The starting design is a 78-residue minibinder that lays two helices and their connecting loop against a mostly helical face of an HMA domain-containing protein from Haloarcula.

Target sequence: MSSEITVEGVTTAEVSELKRAVRGNTGVDIVEANAETVELVGEQEGLRELDRTLWVRELAANQYGQPSLASVDRSVRTQLRKAV

Starting binder sequence: SIEPLLPALLELVRQRSSKDKGAYEAIEFALKFILKYAKEKGGFDEEEKKYLREIIEILKDKKRFSDLLEEIEKYVNQ

Predicted structure:
């Protein structure tokens, strides 16, 4: 069964970075996105796999001094853990 | 520090979607940092090497990562 996750309060640049993480992922789709909102839809396993990808990116981004990217990944991961 | 990253990366490379473009970019980003870490510290401790040997084994058949893995492996084997 697919779940729908809404992430609010994001900038256009942050939405773009999230879209990069979702590219080519057959288990998660972006259904709606605008300047401040991203909606993700996927089955539970696809969402778990996205969470792991974002975790790696979050950890590396903190080390590369990219706190905005790390913050987006952390925010999305918080919503993903509610759906799993 | 590098310690949270290595277990997280091992989980990522094991999953079905690890071949997706977004996952490949995250893996490459992490490997570049790991190599930078090795150069700055002069290598890895034994626990770090255990994770890296497994990560390298999983990724060795992917030509996209071969240059980065070759460099990292030099530090793993010293």
């Amino acid at each position: 069964m697919s779940s729908e996750i809404t992430v609010e309060g994001v900038t256009t640049a942050e939405v773009s970075e999230l879209k990069r993480a979702v590219r080519g992922n057959t288990g998660v789709d972006i259904v709606e996105a605008n300047a401040e909102t991203v909606e993700l839809v996927g089955e539970q396993e696809g969402l778990r796999e996205l969470d792991r990808t974002l975790w790696v990116r979050e950890l590396a981004a903190n080390q590369y001094g990219q706190p905005s990217l790390a913050s987006v990944d952390r925010s999305v991961r918080t919503q993903l853990r509610k759906a799993v | 520090s590098i310690e949270p990253l290595l277990p997280a990366l091992l989980e990522l490379v094991r999953q079905r979607s690890s071949k997706d473009k977004g996952a490949y970019e995250a893996i490459e980003f992490a490997l570049k940092f790991i190599l930078k870490y090795a150069k700055e510290k002069g290598g890895f401790d034994e626990e770090e090497k255990k994770y890296l040997r497994e990560i390298i084994e999983i990724l060795k058949d992917k030509k996209r990562f071969s240059d980065l893995l070759e460099e990292i492996e030099k530090y793993v084997n010293q």

Nothing here has been made or measured; all structures and binding effects are computed predictions.

On the binder's first helix, Pro4, Leu5, Ala8 and Leu12 cover the target's Thr53, Trp55, Val56 and Leu59. The loop, through Gln15, Arg16 and Ser17, gathers around the target's Glu49. The second helix begins by the target's Arg20 and Arg23, then carries Phe29 and Phe33 onto the target surface from Arg57 to Tyr64. Mutations always refer to the binder.

The first variant combines Glu11 to Tyr, Arg16 to His, Ser17 to His and Phe29 to Val. Predicted affinity falls sharply, and no reliable pose emerges. Arg16 and Ser17 had bonded to the target's Glu49, and Phe29 had covered its Arg57, Ala60, Ala61 and Tyr64. Disturbing both patches may be too much, so we keep the starting sequence as the working design.

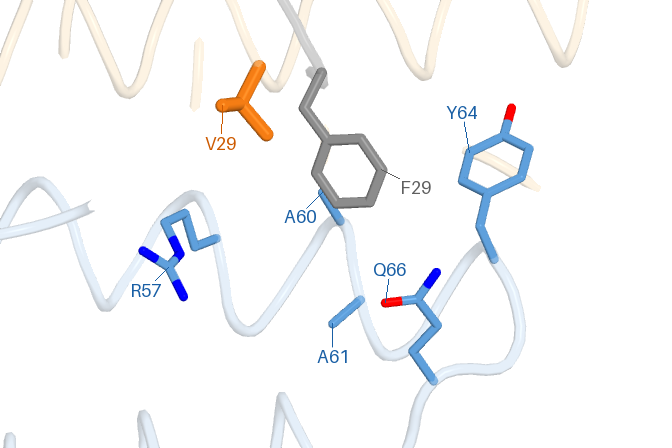
Phe29 to Val near the target's Arg57, Ala60 and Tyr64, with the old side chain gray, the new one orange and target residues blue. Only one of the repeated predictions is pictured each time, with dashes for its possible hydrogen bonds; the text goes by what most predictions agree on, which may be fewer bonds.

For Gln15 to Tyr, Gly22 to Gln, Ala23 to Asp and Glu25 to Tyr, the computed binding is far weaker, with no dependable placement. Tyrosine cannot replace Glu25's salt bridges to the target's Arg20 and Arg23, and glutamine may crowd the spot where Gly22's backbone bonds to that same Arg23.

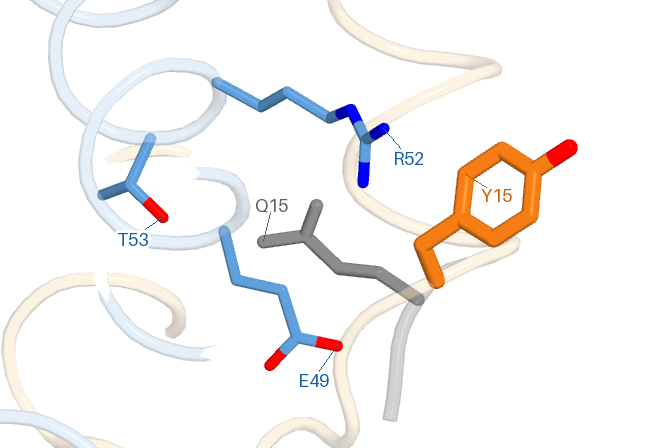
Gln15 to Tyr, overlaid on the earlier pose, by the target's Glu49, Arg52 and Thr53.

The model estimates that Glu11 to Tyr, Asp20 to Asn, Phe29 to Ser and Ala30 to Trp greatly diminish binding. It cannot dock this variant with confidence. Serine gives up Phe29's broad nonpolar surface, while tryptophan may not fit where Ala30 grazed the target's Val56 and Ala60.

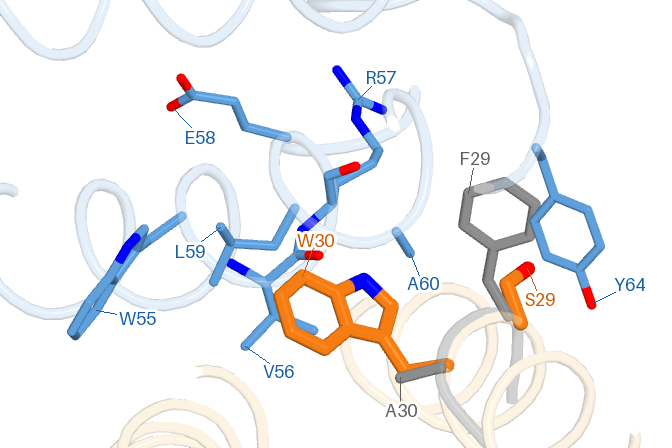
Phe29 to Ser and Ala30 to Trp, overlaid on the earlier pose, near the target's Val56, Arg57 and Ala60.

Applied to the working design, Leu9 to Tyr and Gln15 to Leu are predicted to disfavor binding strongly, leaving the pose uncertain. Leu9 only brushed the target's Val56, whereas Gln15 hydrogen-bonded to its Arg52 and the backbone of its Glu49. Leucine keeps the bulk without the polarity, which may suit those charged neighbors poorly.

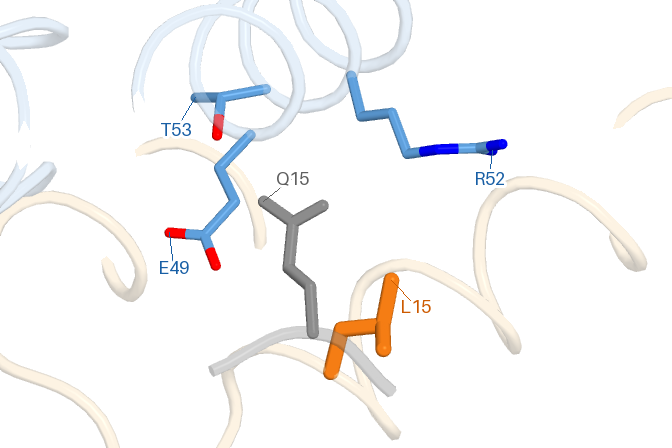
Gln15 to Leu beside the target's Glu49, Arg52 and Thr53.

With Ala23 to Met, Phe29 to His and Phe33 to Leu, expected affinity drops steeply and no convincing complex forms. Both phenylalanines had rested on the target's Tyr64. Polar histidine may cover that patch badly, or methionine may crowd the target's Thr53, which Ala23 just reached.

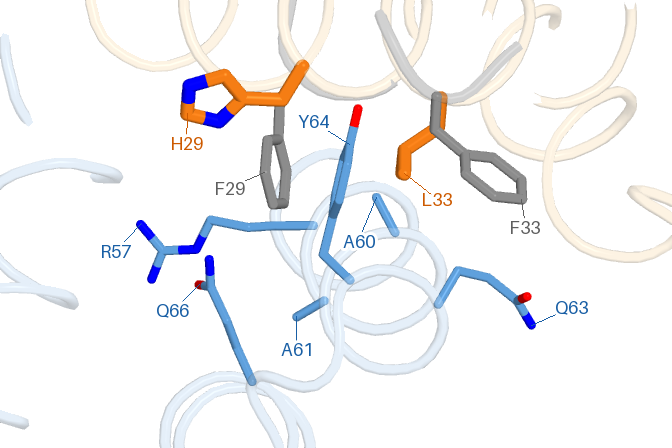
Phe29 to His and Phe33 to Leu, overlaid on the earlier pose, near the target's Ala60, Gln63 and Tyr64.

The calculation for Ala8 to Val and Glu25 to Phe gives weaker binding. Val8 keeps the target's Trp55 and adds its Leu59, but Phe25 merely leans on the target's Arg20, where glutamate had paired with both arginines. Gln15 also lets go of the target's Glu49. These losses seem to outweigh the gains, which include a salt bridge from Glu11 to the target's Arg52.

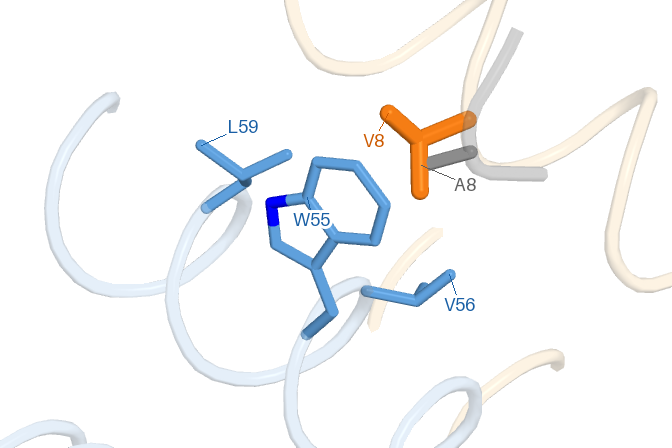
Ala8 to Val beside the target's Trp55, Val56 and Leu59.

By our estimate, Leu5 to Ser and Phe33 to Asn severely reduce binding, and the binder has no settled position. Leu5 had sat against the target's Val56 and Leu59, and Phe33 against its Gln63 and Tyr64. Small polar replacements probably leave too little hydrophobic cover from either helix.

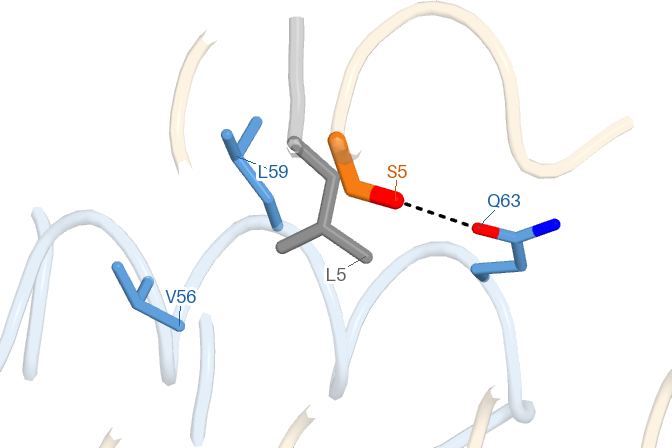
Leu5 to Ser near the target's Val56, Leu59 and Gln63.

Introducing Leu5 to Ile, Gly22 to Ala and Phe33 to Ser disfavors binding in the model. Ile5 trades the target's Val56 for its Ala60, and Ser33 meets the target's Ala60 and Gln63 but loses its Tyr64. The backbone hydrogen bond at position 22 moves from the target's Arg23 to its Gly24, suggesting that even a methyl group shifts the fit. The starting sequence still stands.

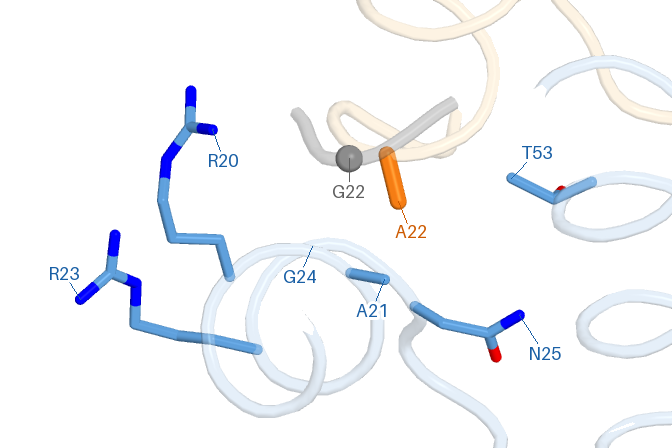
Gly22 to Ala by the target's Ala21, Arg23 and Gly24.

Next come Lys21 to Pro and Glu25 to Asp, and predicted affinity improves. Lys21 had held a positive charge close to the target's Arg23. Proline keeps the contact without the repulsion, and generally sits well at the start of a helix. Asp25 retains the salt bridge to the target's Arg20, though not to its Arg23, and Phe29 now reaches the target's Leu69. This becomes the working design.

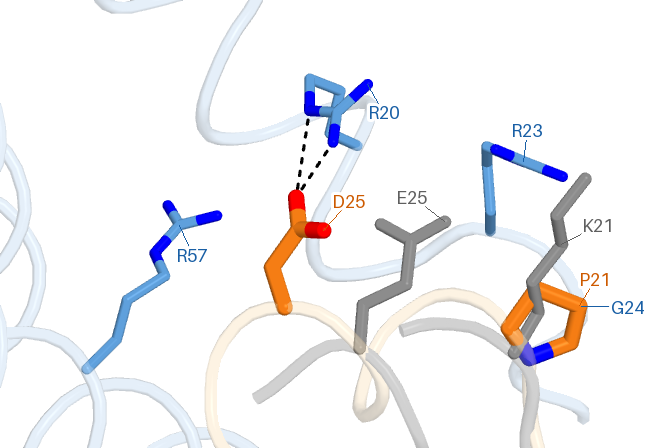
Lys21 to Pro and Glu25 to Asp by the target's Arg20 and Arg23.

Computed binding for Asp25 to Tyr, Ala26 to His and Phe29 to Met is much weaker, without a trustworthy pose. The salt bridge to the target's Arg20 is no longer possible, and histidine may be too large where Ala26 skimmed the target's Thr53, Val56 and Arg57.

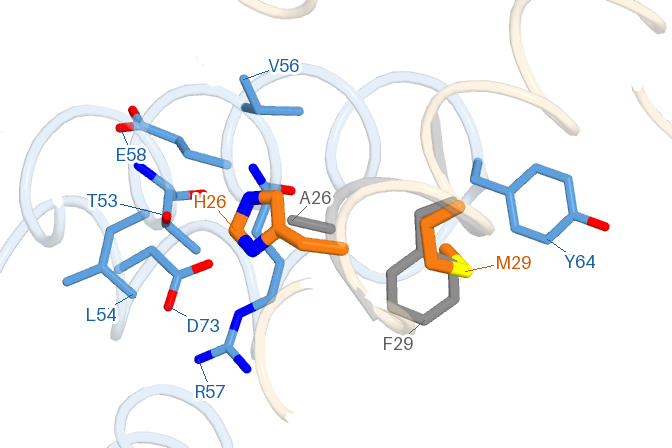
Ala26 to His and Phe29 to Met, overlaid on the earlier pose, near the target's Thr53, Val56, Arg57 and Tyr64.

The model finds that Gln15 to Ala, Asp25 to Phe, Phe29 to Leu and Lys36 to Leu boost binding. Phe25 exchanges its salt bridge for packing against the target's Arg20, Arg57 and Leu69. Leu29 settles on the target's Ala60, Ala61 and Tyr64, and Leu36 joins it on that tyrosine. Ala15 gives up its hydrogen bond, but Leu12 gains the target's Arg52. Phe25 appeared earlier in a weaker variant, so the smaller Leu29 may be making room for it. All four mutations carry forward.

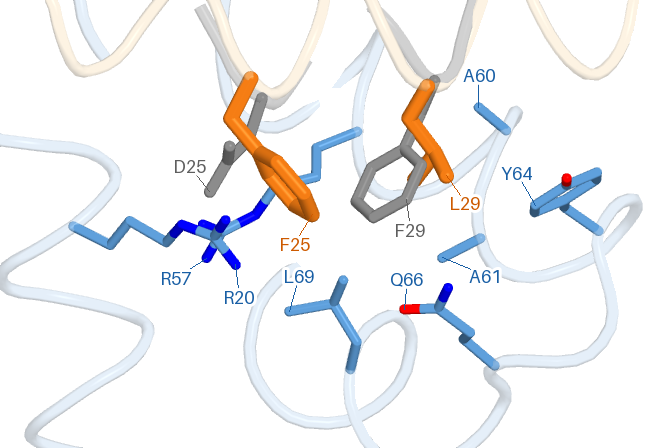
Phe29 to Leu and Asp25 to Phe among the target's Arg20, Arg57, Ala60, Tyr64 and Leu69.

On this background, Leu12 to Trp, Ala23 to Glu and Phe25 to Met are expected to disfavor binding heavily, and the pose is unresolved. Leu12 had nestled among the target's Arg52, Thr53 and Val56, where tryptophan may not fit. Glutamate also brings bulk and charge toward that threonine.

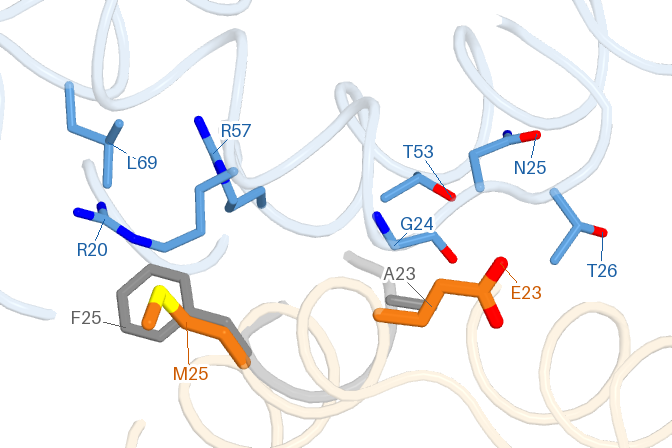
Phe25 to Met and Ala23 to Glu near the target's Arg20, Thr53 and Arg57.

After Arg16 to Tyr and Ser17 to Ala, predicted affinity is far worse, with no credible docking. Arg16 had by now been pairing with the target's Glu45, and Ser17 bonded to its Glu49 through both backbone and side chain. The variant removes the charge and the hydroxyl together, plausibly unmooring the loop.

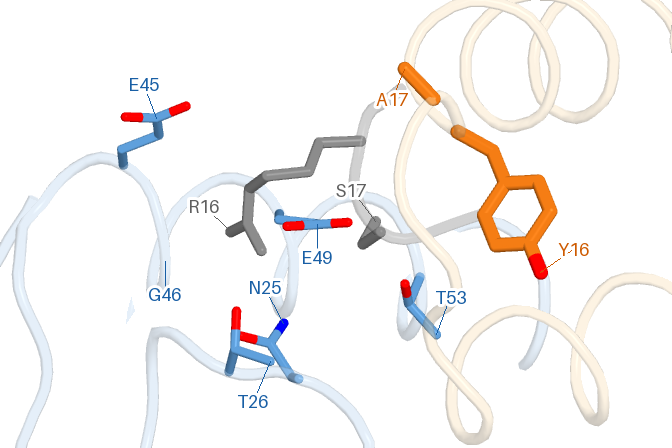
Arg16 to Tyr and Ser17 to Ala by the target's Glu45 and Glu49.

For Glu11 to Asp, Arg16 to Pro and Phe25 to Asp, we compute tighter binding. Positions 11 and 16 lose their salt bridges to the target's Arg52 and Glu45, while Asp25 restores the one to its Arg20. Pro16 rests on the target's Glu49 and may stiffen the loop. Ala15 now leans on the target's Arg52, and Ser1's backbone bonds to its Gln63. Since Arg16 can go, the lost hydroxyl looks the likelier problem in the preceding variant. This is the new working design.

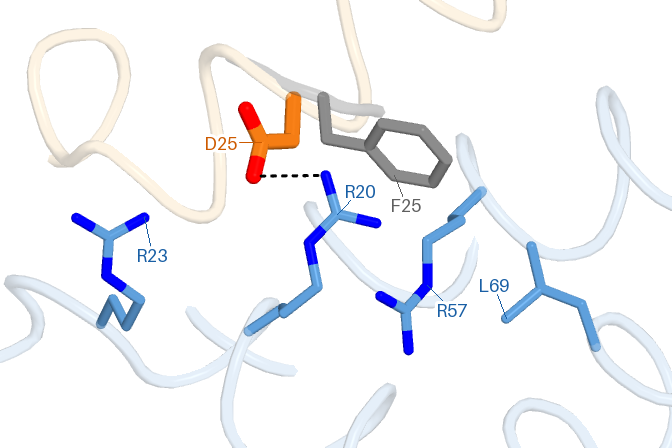
Phe25 to Asp near the target's Arg20, Arg23, Arg57 and Leu69.

Our estimate is that Phe33 to Ala, Leu36 to Lys and Tyr37 to Phe strengthen binding. Ala33 keeps the target's Gln63 and Tyr64 and adds its Ala60, which Leu5 now reaches too, perhaps because the helices can approach more closely. The restored Lys36 lies against the target's Tyr64 and hydrogen-bonds to its backbone. Phe37, replacing a residue with no steady contact, only grazes the target's Gln63. We keep all three.

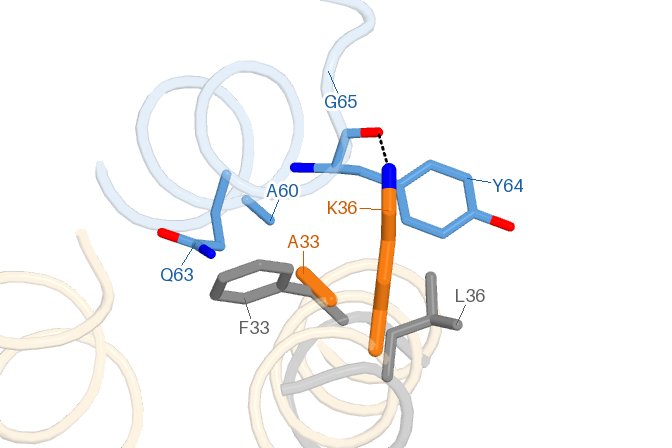
Phe33 to Ala and Leu36 to Lys by the target's Ala60, Gln63 and Tyr64.

Added to the working design, Ala26 to Ser, Ala30 to Pro, Lys32 to Gly and Ala33 to Ile are predicted to disfavor binding greatly, giving no clear pose. Proline and glycine probably destabilize the second helix, and glycine also removes Lys32's contact with the target's Tyr64.

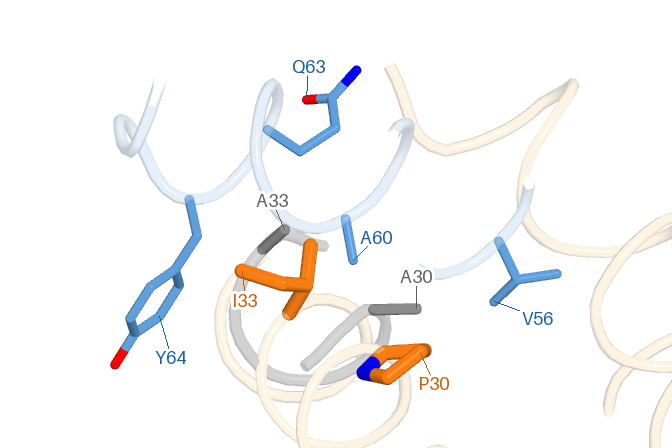
Ala33 to Ile and Ala30 to Pro near the target's Val56, Ala60, Gln63 and Tyr64.

The best design is therefore the one completed by Ala33, Lys36 and Phe37. It has a confidently modelled interface and is predicted to bind far better than the start.

Final binder sequence: SIEPLLPALLDLVRAPSSKDPGAYDAIELALKAILKFAKEKGGFDEEEKKYLREIIEILKDKKRFSDLLEEIEKYVNQ

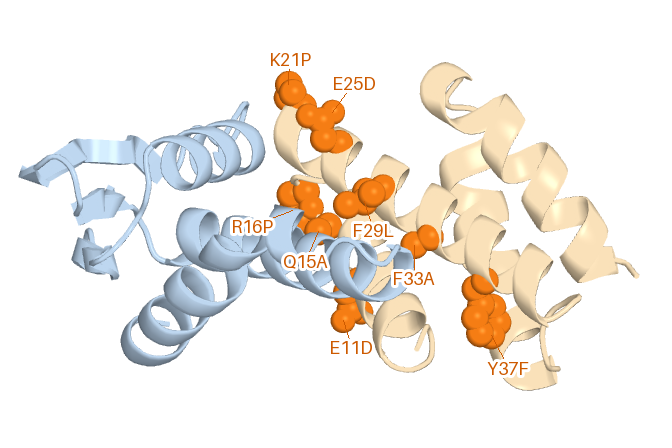
The final complex, with the target pale blue, the binder pale orange and side chains that differ from the start as orange spheres.

Because the mutations came in groups, each preference is an inference. The predictions favor nonpolar cover for the target's stretch from Arg52 to Ala60, supplied by the binder's Pro4, Leu5, Ala8 and Leu12. Around the target's Ala60 and Tyr64, they favor leucine at binder position 29 and alanine at 33, with Lys32 and Lys36 against the tyrosine.

At the polar end, the target's Glu49 suits Ser17's hydrogen bonds, following compact Ala15 and Pro16. The target's Arg23 suits an uncharged Pro21 and the exposed backbone of Gly22, and its Arg20 suits aspartate at binder position 25, although phenylalanine can serve alongside Leu29. The predictions argue against enlarging the binder's close-lying residues 12, 22, 23, 26 and 30, putting polar side chains at 5 or 29, removing Ser17's hydroxyl, or placing helix breakers in the middle of the second helix.